Designing a minibinder against a RelE/StbE family toxin

The starting design is an 89-residue minibinder with two helices, set against a bacterial type II toxin-antitoxin mRNA interferase toxin of the RelE/StbE family. All structures here, and all verdicts on whether binding rises, falls or holds, are computed rather than measured.

Target sequence: MFTLVVPDQFLKTANKFFNRHPDLISQLIKIIEILINDPLHPSLQLHSLKGKFKGLSAIRLAYKYRITIIMQIEKKEITLIDIGSHNNIYR

Starting binder sequence: NLTEEEKEEEKKELRKLKRKLKRDLEKRIKRLSKELKEVEEELEEAEEEGDEEEVEEAREEKKNLLFQMSFLKAVHSIEVRIIQRLLNQ

The binder's second helix makes most of the contacts, lying along the target's helices and its N-terminal strand. The first helix reaches that strand and the nearby target Asp8. Every mutant is built on and compared with the current lead, initially this design. Replacements always refer to the binder.

Binder Phe67 packs against target Ala14, Asn15 and Phe18, while Phe71 sits among target Val6, Phe10, Leu11, Leu28 and Ile32. Is the F67E, F71S mutant predicted to bind more strongly than the current lead?

No, far more weakly, and no reliable pose emerges. A charged glutamate and a small serine probably cannot cover the greasy surface that the two rings bury.

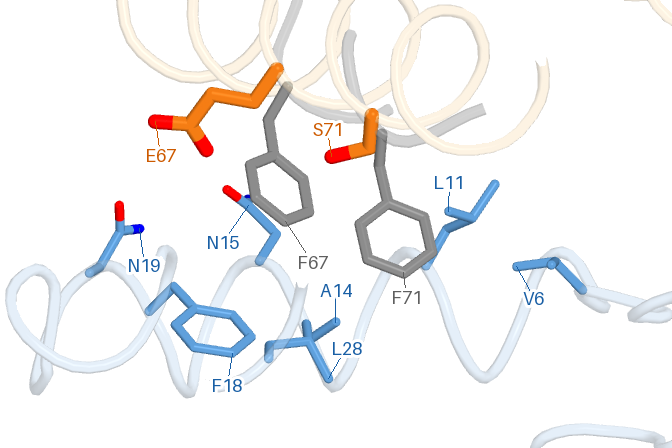
F67E and F71S, overlaid on the earlier pose near target Leu11, Phe18 and Leu28, with old side chains gray, new ones orange and target residues blue. Here and below, any dashes link polar atoms that lie close in one sampled model; the text goes by what most predictions agree on, which may be fewer bonds.

Binder Arg28 hydrogen-bonds to the backbone of target Val6 and forms a salt bridge with target Asp8; binder Gln68 rests on target Leu11. Is R28E with Q68F a neutral change for predicted binding?

No, it is highly detrimental. Phe68 reaches target Leu11 and Lys12, but Glu28 puts a negative charge beside target Asp8, and contacts with target Phe18 and Ile36 are lost. Turning attraction into repulsion is a likely contributor.

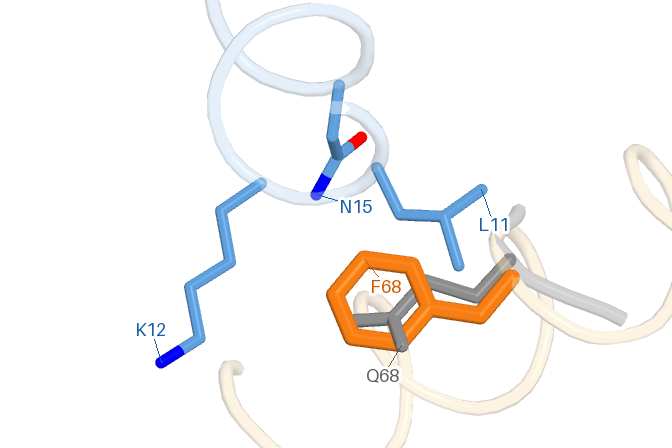
Q68F beside target Leu11, Lys12 and Asn15.

Binder Leu72 covers target Val6 and Leu11, near the sites held by Arg28 and Phe67. Is modelled binding preserved, improved or reduced following R28I, F67Y and L72Y?

Greatly reduced, with no dependable placement of the binder. Isoleucine cannot make arginine's polar bonds, and the tyrosines may crowd the interface, but their effects cannot be separated.

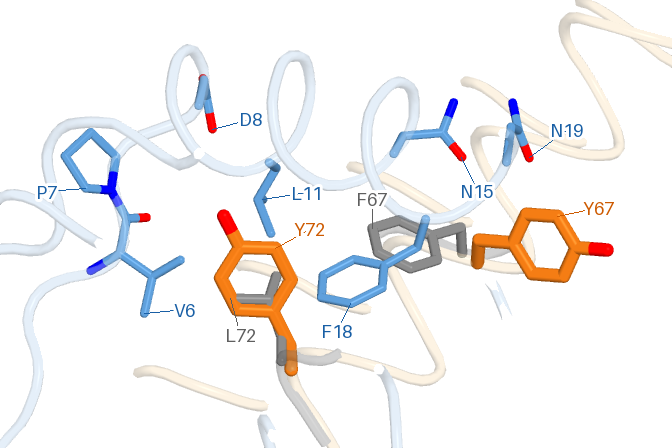
F67Y and L72Y, overlaid on the earlier pose near target Val6, Leu11 and Phe18.

Assume R28L, F67L and V75I are introduced, changing the binder's link to target Asp8, its ring on target Phe18 and its valine on target Leu4. Is binding predicted to drop?

Yes, sharply, and the pose becomes uncertain. All three new side chains are hydrophobic, which suggests that greasiness cannot stand in for specific shape and charge.

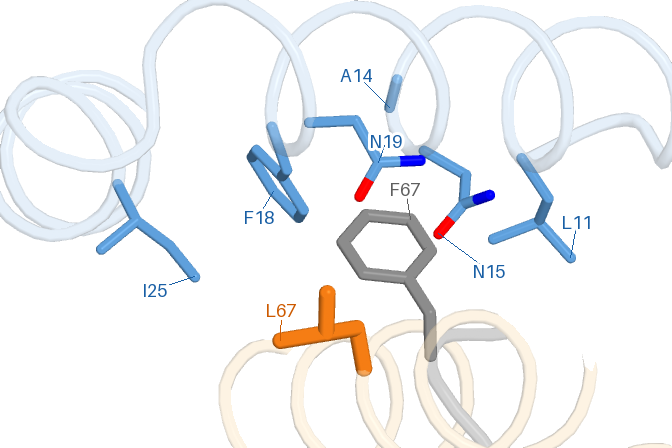
F67L near target Ala14, Asn15 and Phe18.

R28I and Q68W replace the binder residues that hold target Val6 and Asp8 and lean on target Leu11. Is this mutant expected to be a stronger binder?

No, a much weaker one. Trp68 packs on target Leu11, Ala14 and Asn15 and hydrogen-bonds to the last, but Phe67 shifts off Ala14 and Asn15, and Ile28 finds no lasting partner. The tryptophan may displace its neighbor while the arginine's bonds go unreplaced.

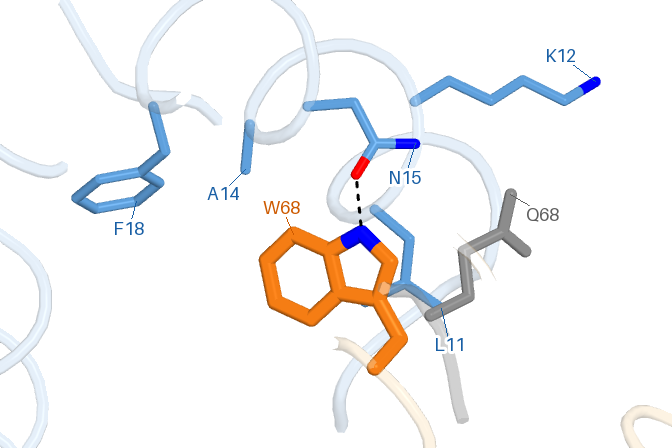
Q68W beside target Leu11, Ala14 and Asn15.

Binder Glu60 only grazes target Asn19, as Arg85 does target Glu33 and Asn37. Is combining E60W and R85Q with R28E, at the Asp8 salt bridge, predicted to be neutral?

No, it is very damaging. Trp60 just brushes target Asn15, Gln85 has no stable contact, and Glu28 again faces target Asp8. Since the other two positions touch so little, the charge reversal is the likeliest cause.

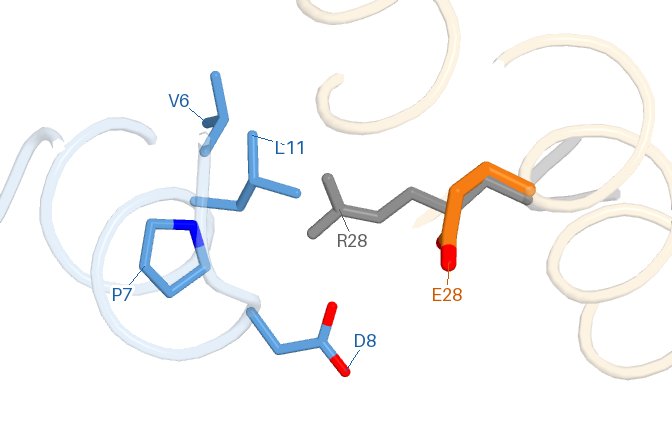
R28E near target Val6 and Asp8.

Binder Val75 packs on target Leu4, Glu79 hydrogen-bonds to that residue's backbone, and Arg28 binds target Val6 and Asp8. Do R28A, V75F and E79D preserve, improve or reduce computed binding?

They reduce it severely, leaving no trustworthy pose. Alanine and the shorter aspartate may forfeit both bonds to the target backbone, and phenylalanine may not fit in valine's space.

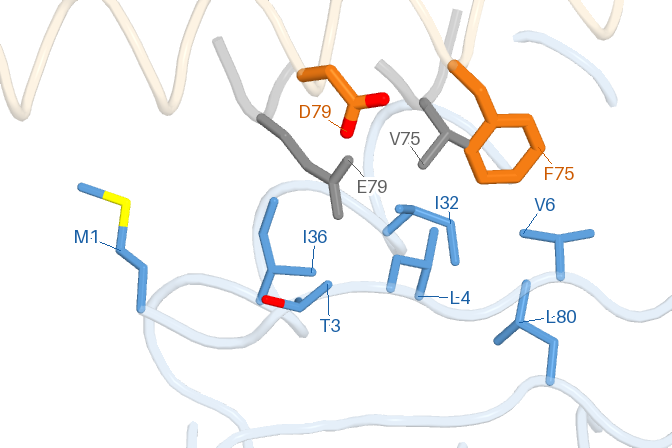
V75F and E79D near target Thr3, Leu4 and Ile32.

Suppose N1H and V39A replace two binder residues with no steady hold on the target. Is binding predicted to fall?

No, it stays about level, and the current lead is kept. Neither new residue engages the target, which probably explains the tolerance, although binder Glu79 picks up packing on target Thr3.

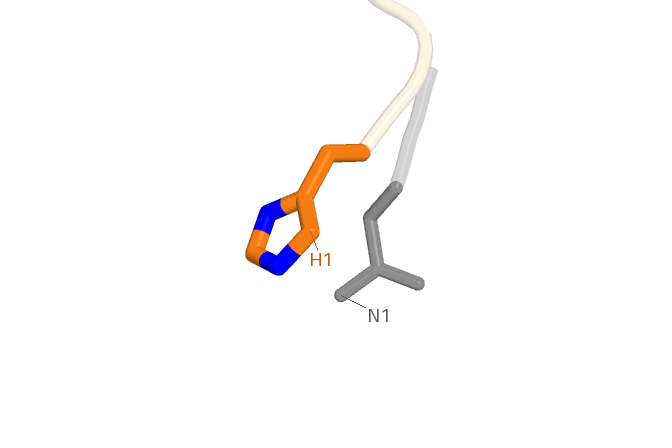
N1H, with no target residue close enough to draw.

Binder Leu21 rests on target Thr3, Leu72 on target Val6 and Leu11, and Arg81 pairs with target Glu33. Does L21Q, L72I, R81Q make a stronger binder in the model?

No, a weaker one. Gln21 scarcely reaches Thr3, Ile72 keeps only Leu11, and Gln81 loses the salt bridge. Binder Leu17 and Ile78 also shed contacts, so several small losses probably add up.

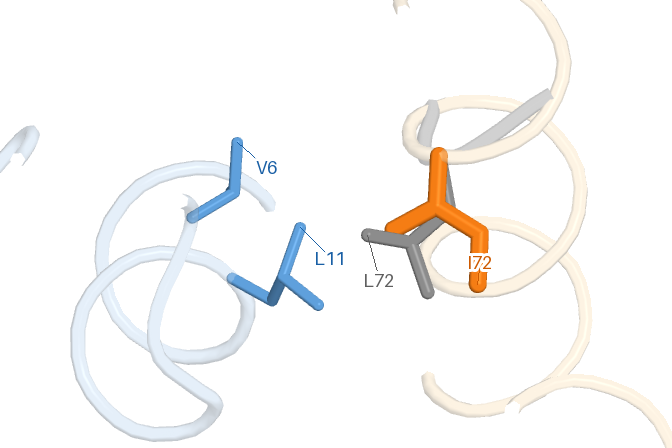
L72I beside target Val6 and Leu11.

L21I and F67L alter the binder's packing on target Thr3 and on target Ala14, Asn15 and Phe18. Is the pair expected to be neutral?

No, it is detrimental. Ile21 only skims Thr3, and Leu67 merely brushes target Asn15 and Asn19. Arg28 is intact here, so the packing itself seems to matter, with leucine apparently too small to replace the ring.

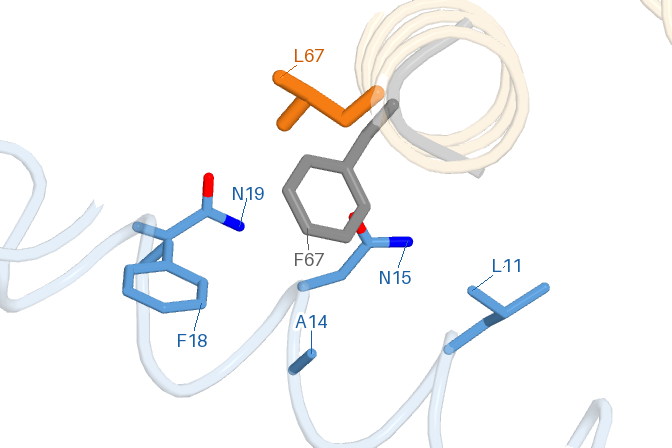
F67L near target Asn15, Phe18 and Asn19.

Binder Leu17 packs on target Thr3, and Glu60 grazes target Asn19. Is predicted binding preserved, improved or reduced by L17K and E60D?

Roughly preserved, and the current lead stands. Lys17 lightly touches target Met1 and Thr3, Asp60 has no steady partner, and binder Leu21 slips off Thr3. Packing on this threonine appears to contribute little.

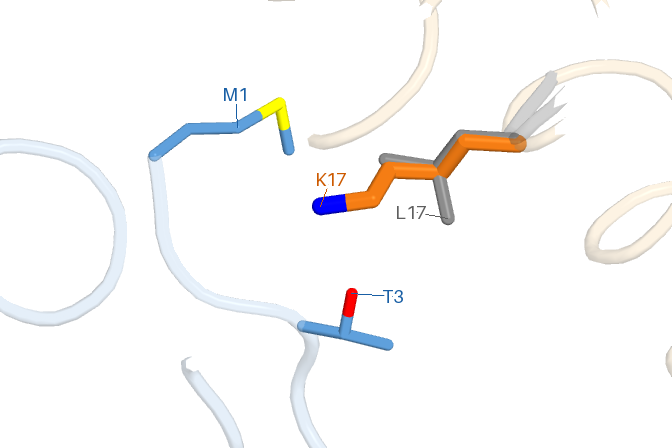
L17K near target Met1 and Thr3.

Assume L32K and L87I are made, at two binder leucines that have no consistent target contact. Is binding predicted to drop?

No, it is predicted to rise, and this mutant becomes the current lead. Lys32, one helical turn from Arg28, adds a salt bridge to target Asp8, while Ile87 stays unengaged. Binder Gln68 gains a hydrogen bond to target Asn15, Asn64 now bonds to that residue through backbone, and Val75 takes over from Ile78 on target Ile32. The added charge pairing is the most plausible reason, though it is not tested alone.

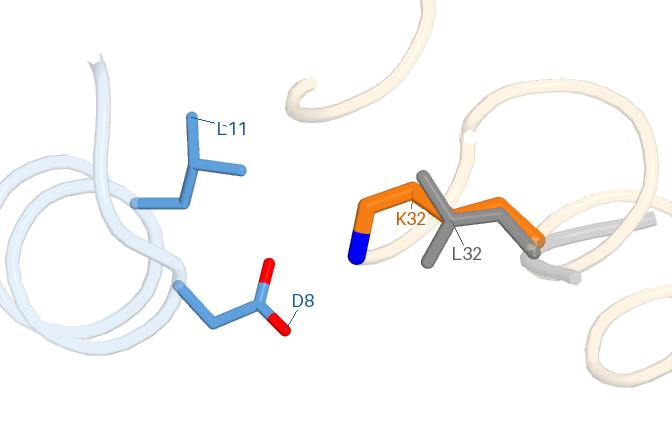
L32K near target Asp8 and Leu11.

In this lead, binder Val55 has no steady contact, Asn64 packs on target Asn15 and shares a backbone hydrogen bond with it, and Ala74 barely reaches target Ile29. Is the V55I, N64S, A74V mutant predicted to bind more strongly?

Yes, and all three replacements are carried forward into a new lead. Val74 packs on target Ile29, and binder Ile78 regains target Ile32. Ile55 remains unengaged, Ser64 only brushes Asn15, and Gln68 loses its hydrogen bond. Better hydrophobic filling may outweigh the lost polar contacts.

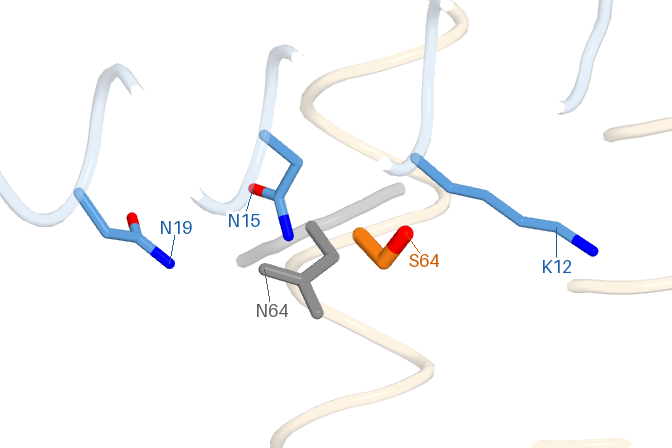
N64S near target Lys12, Asn15 and Asn19.

R28Y, F67W and F71M replace the binder's arginine on target Val6 and Asp8, its ring on target Phe18, and the ring buried among target hydrophobic residues, now including Leu80. Are they neutral in the prediction?

No, they are detrimental. Trp67 keeps the old contacts and adds target Leu11, which Tyr28 also touches, but Met71 retains only target Leu11 and Leu28. Binder Arg31 pairs with target Asp8, while Glu35 brings a like charge near it. A poorly filled pocket and the missing bond to Val6 may both count.

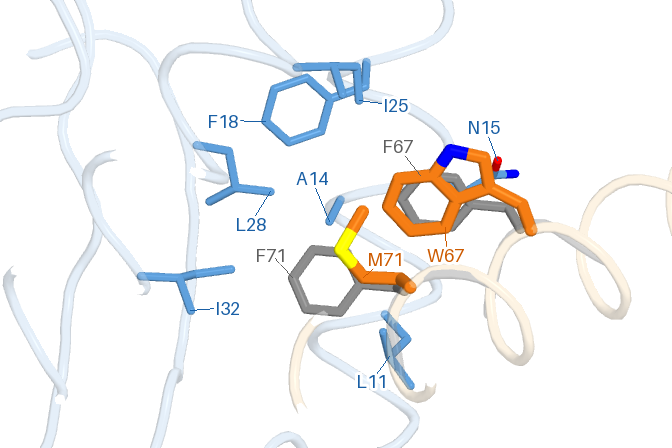
F67W and F71M among target Leu11, Phe18, Leu28 and Ile32.

Binder Gln68 and Leu72 both lie against target Leu11, and Leu72 also covers target Val6. Is computed binding preserved, improved or reduced following Q68D and L72S?

Reduced. Asp68 still meets Leu11 but sits close to the negative target Asp8, Ser72 hardly touches Leu11, and binder Phe71 loses target Phe10. Repulsion and thinner packing probably outweigh a new salt bridge from binder Arg31 to Asp8.

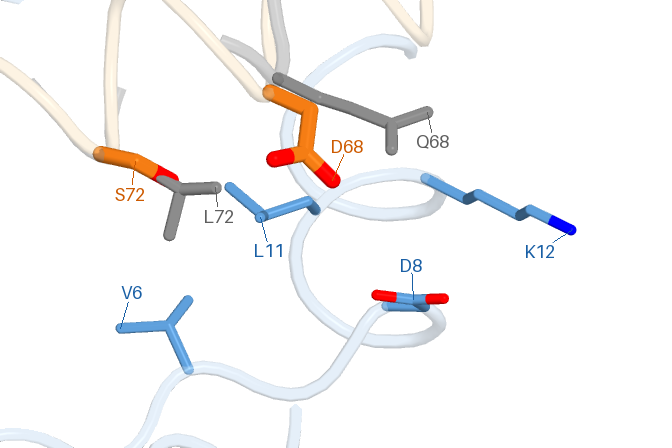
Q68D and L72S near target Val6, Asp8 and Leu11.

Binder Ser64 brushes target Asn15, Phe67 packs on target Ala14, Asn15 and Phe18, and Val75 on target Leu4 and Ile32. With S64E, F67Q and V75L, is binding predicted to drop?

Yes. Glu64 gains a backbone hydrogen bond with target Asn15, Gln67 bonds to target Asn19, and Leu75 takes target Val6 from Phe71. But position 67 gives up Ala14 and Phe18, and the new polar bonds seem not to repay the lost aromatic packing.

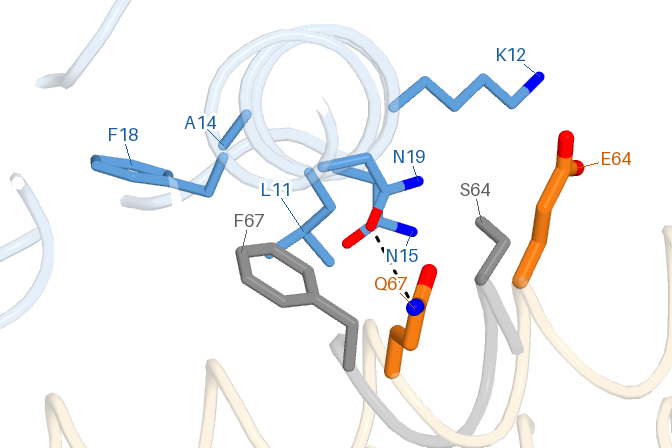
F67Q and S64E near target Asn15, Phe18 and Asn19.

The best design overall carries L32K, V55I, N64S, A74V and L87I. It is predicted to bind better than the starting design, with a confidently modelled interface.

Final binder sequence: NLTEEEKEEEKKELRKLKRKLKRDLEKRIKRKSKELKEVEEELEEAEEEGDEEEIEEAREEKKSLLFQMSFLKVVHSIEVRIIQRLINQ

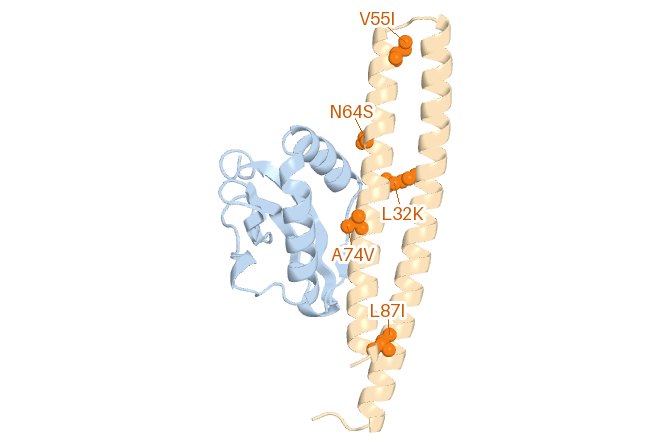
The final complex, with the target pale blue, the binder pale orange and side chains that differ from the start as orange spheres.

What, then, does this target want from a binder? The predictions favor phenylalanine at binder positions 67 and 71, over target Phe18 and in the pocket around target Leu11. They favor Leu72, Val74 and Val75 alongside, and Ile78, Ile82, Ile83 and Leu86 continue the hydrophobic stripe toward target Met1. Arg28 and Lys32 supply positive charge for target Asp8, Arg28 and Glu79 bond to the target backbone, and Arg81 pairs with target Glu33.

The predictions disfavor acidic residues at binder positions 28 and 68, smaller or polar residues at 67, 71 and 72, and bulk added at the cost of existing bonds. Every mutant lacking Arg28 or Phe67 fares worse, though replacements always come in groups, so individual contributions remain inferences. Binder positions 1, 17, 39 and 60 appear more forgiving.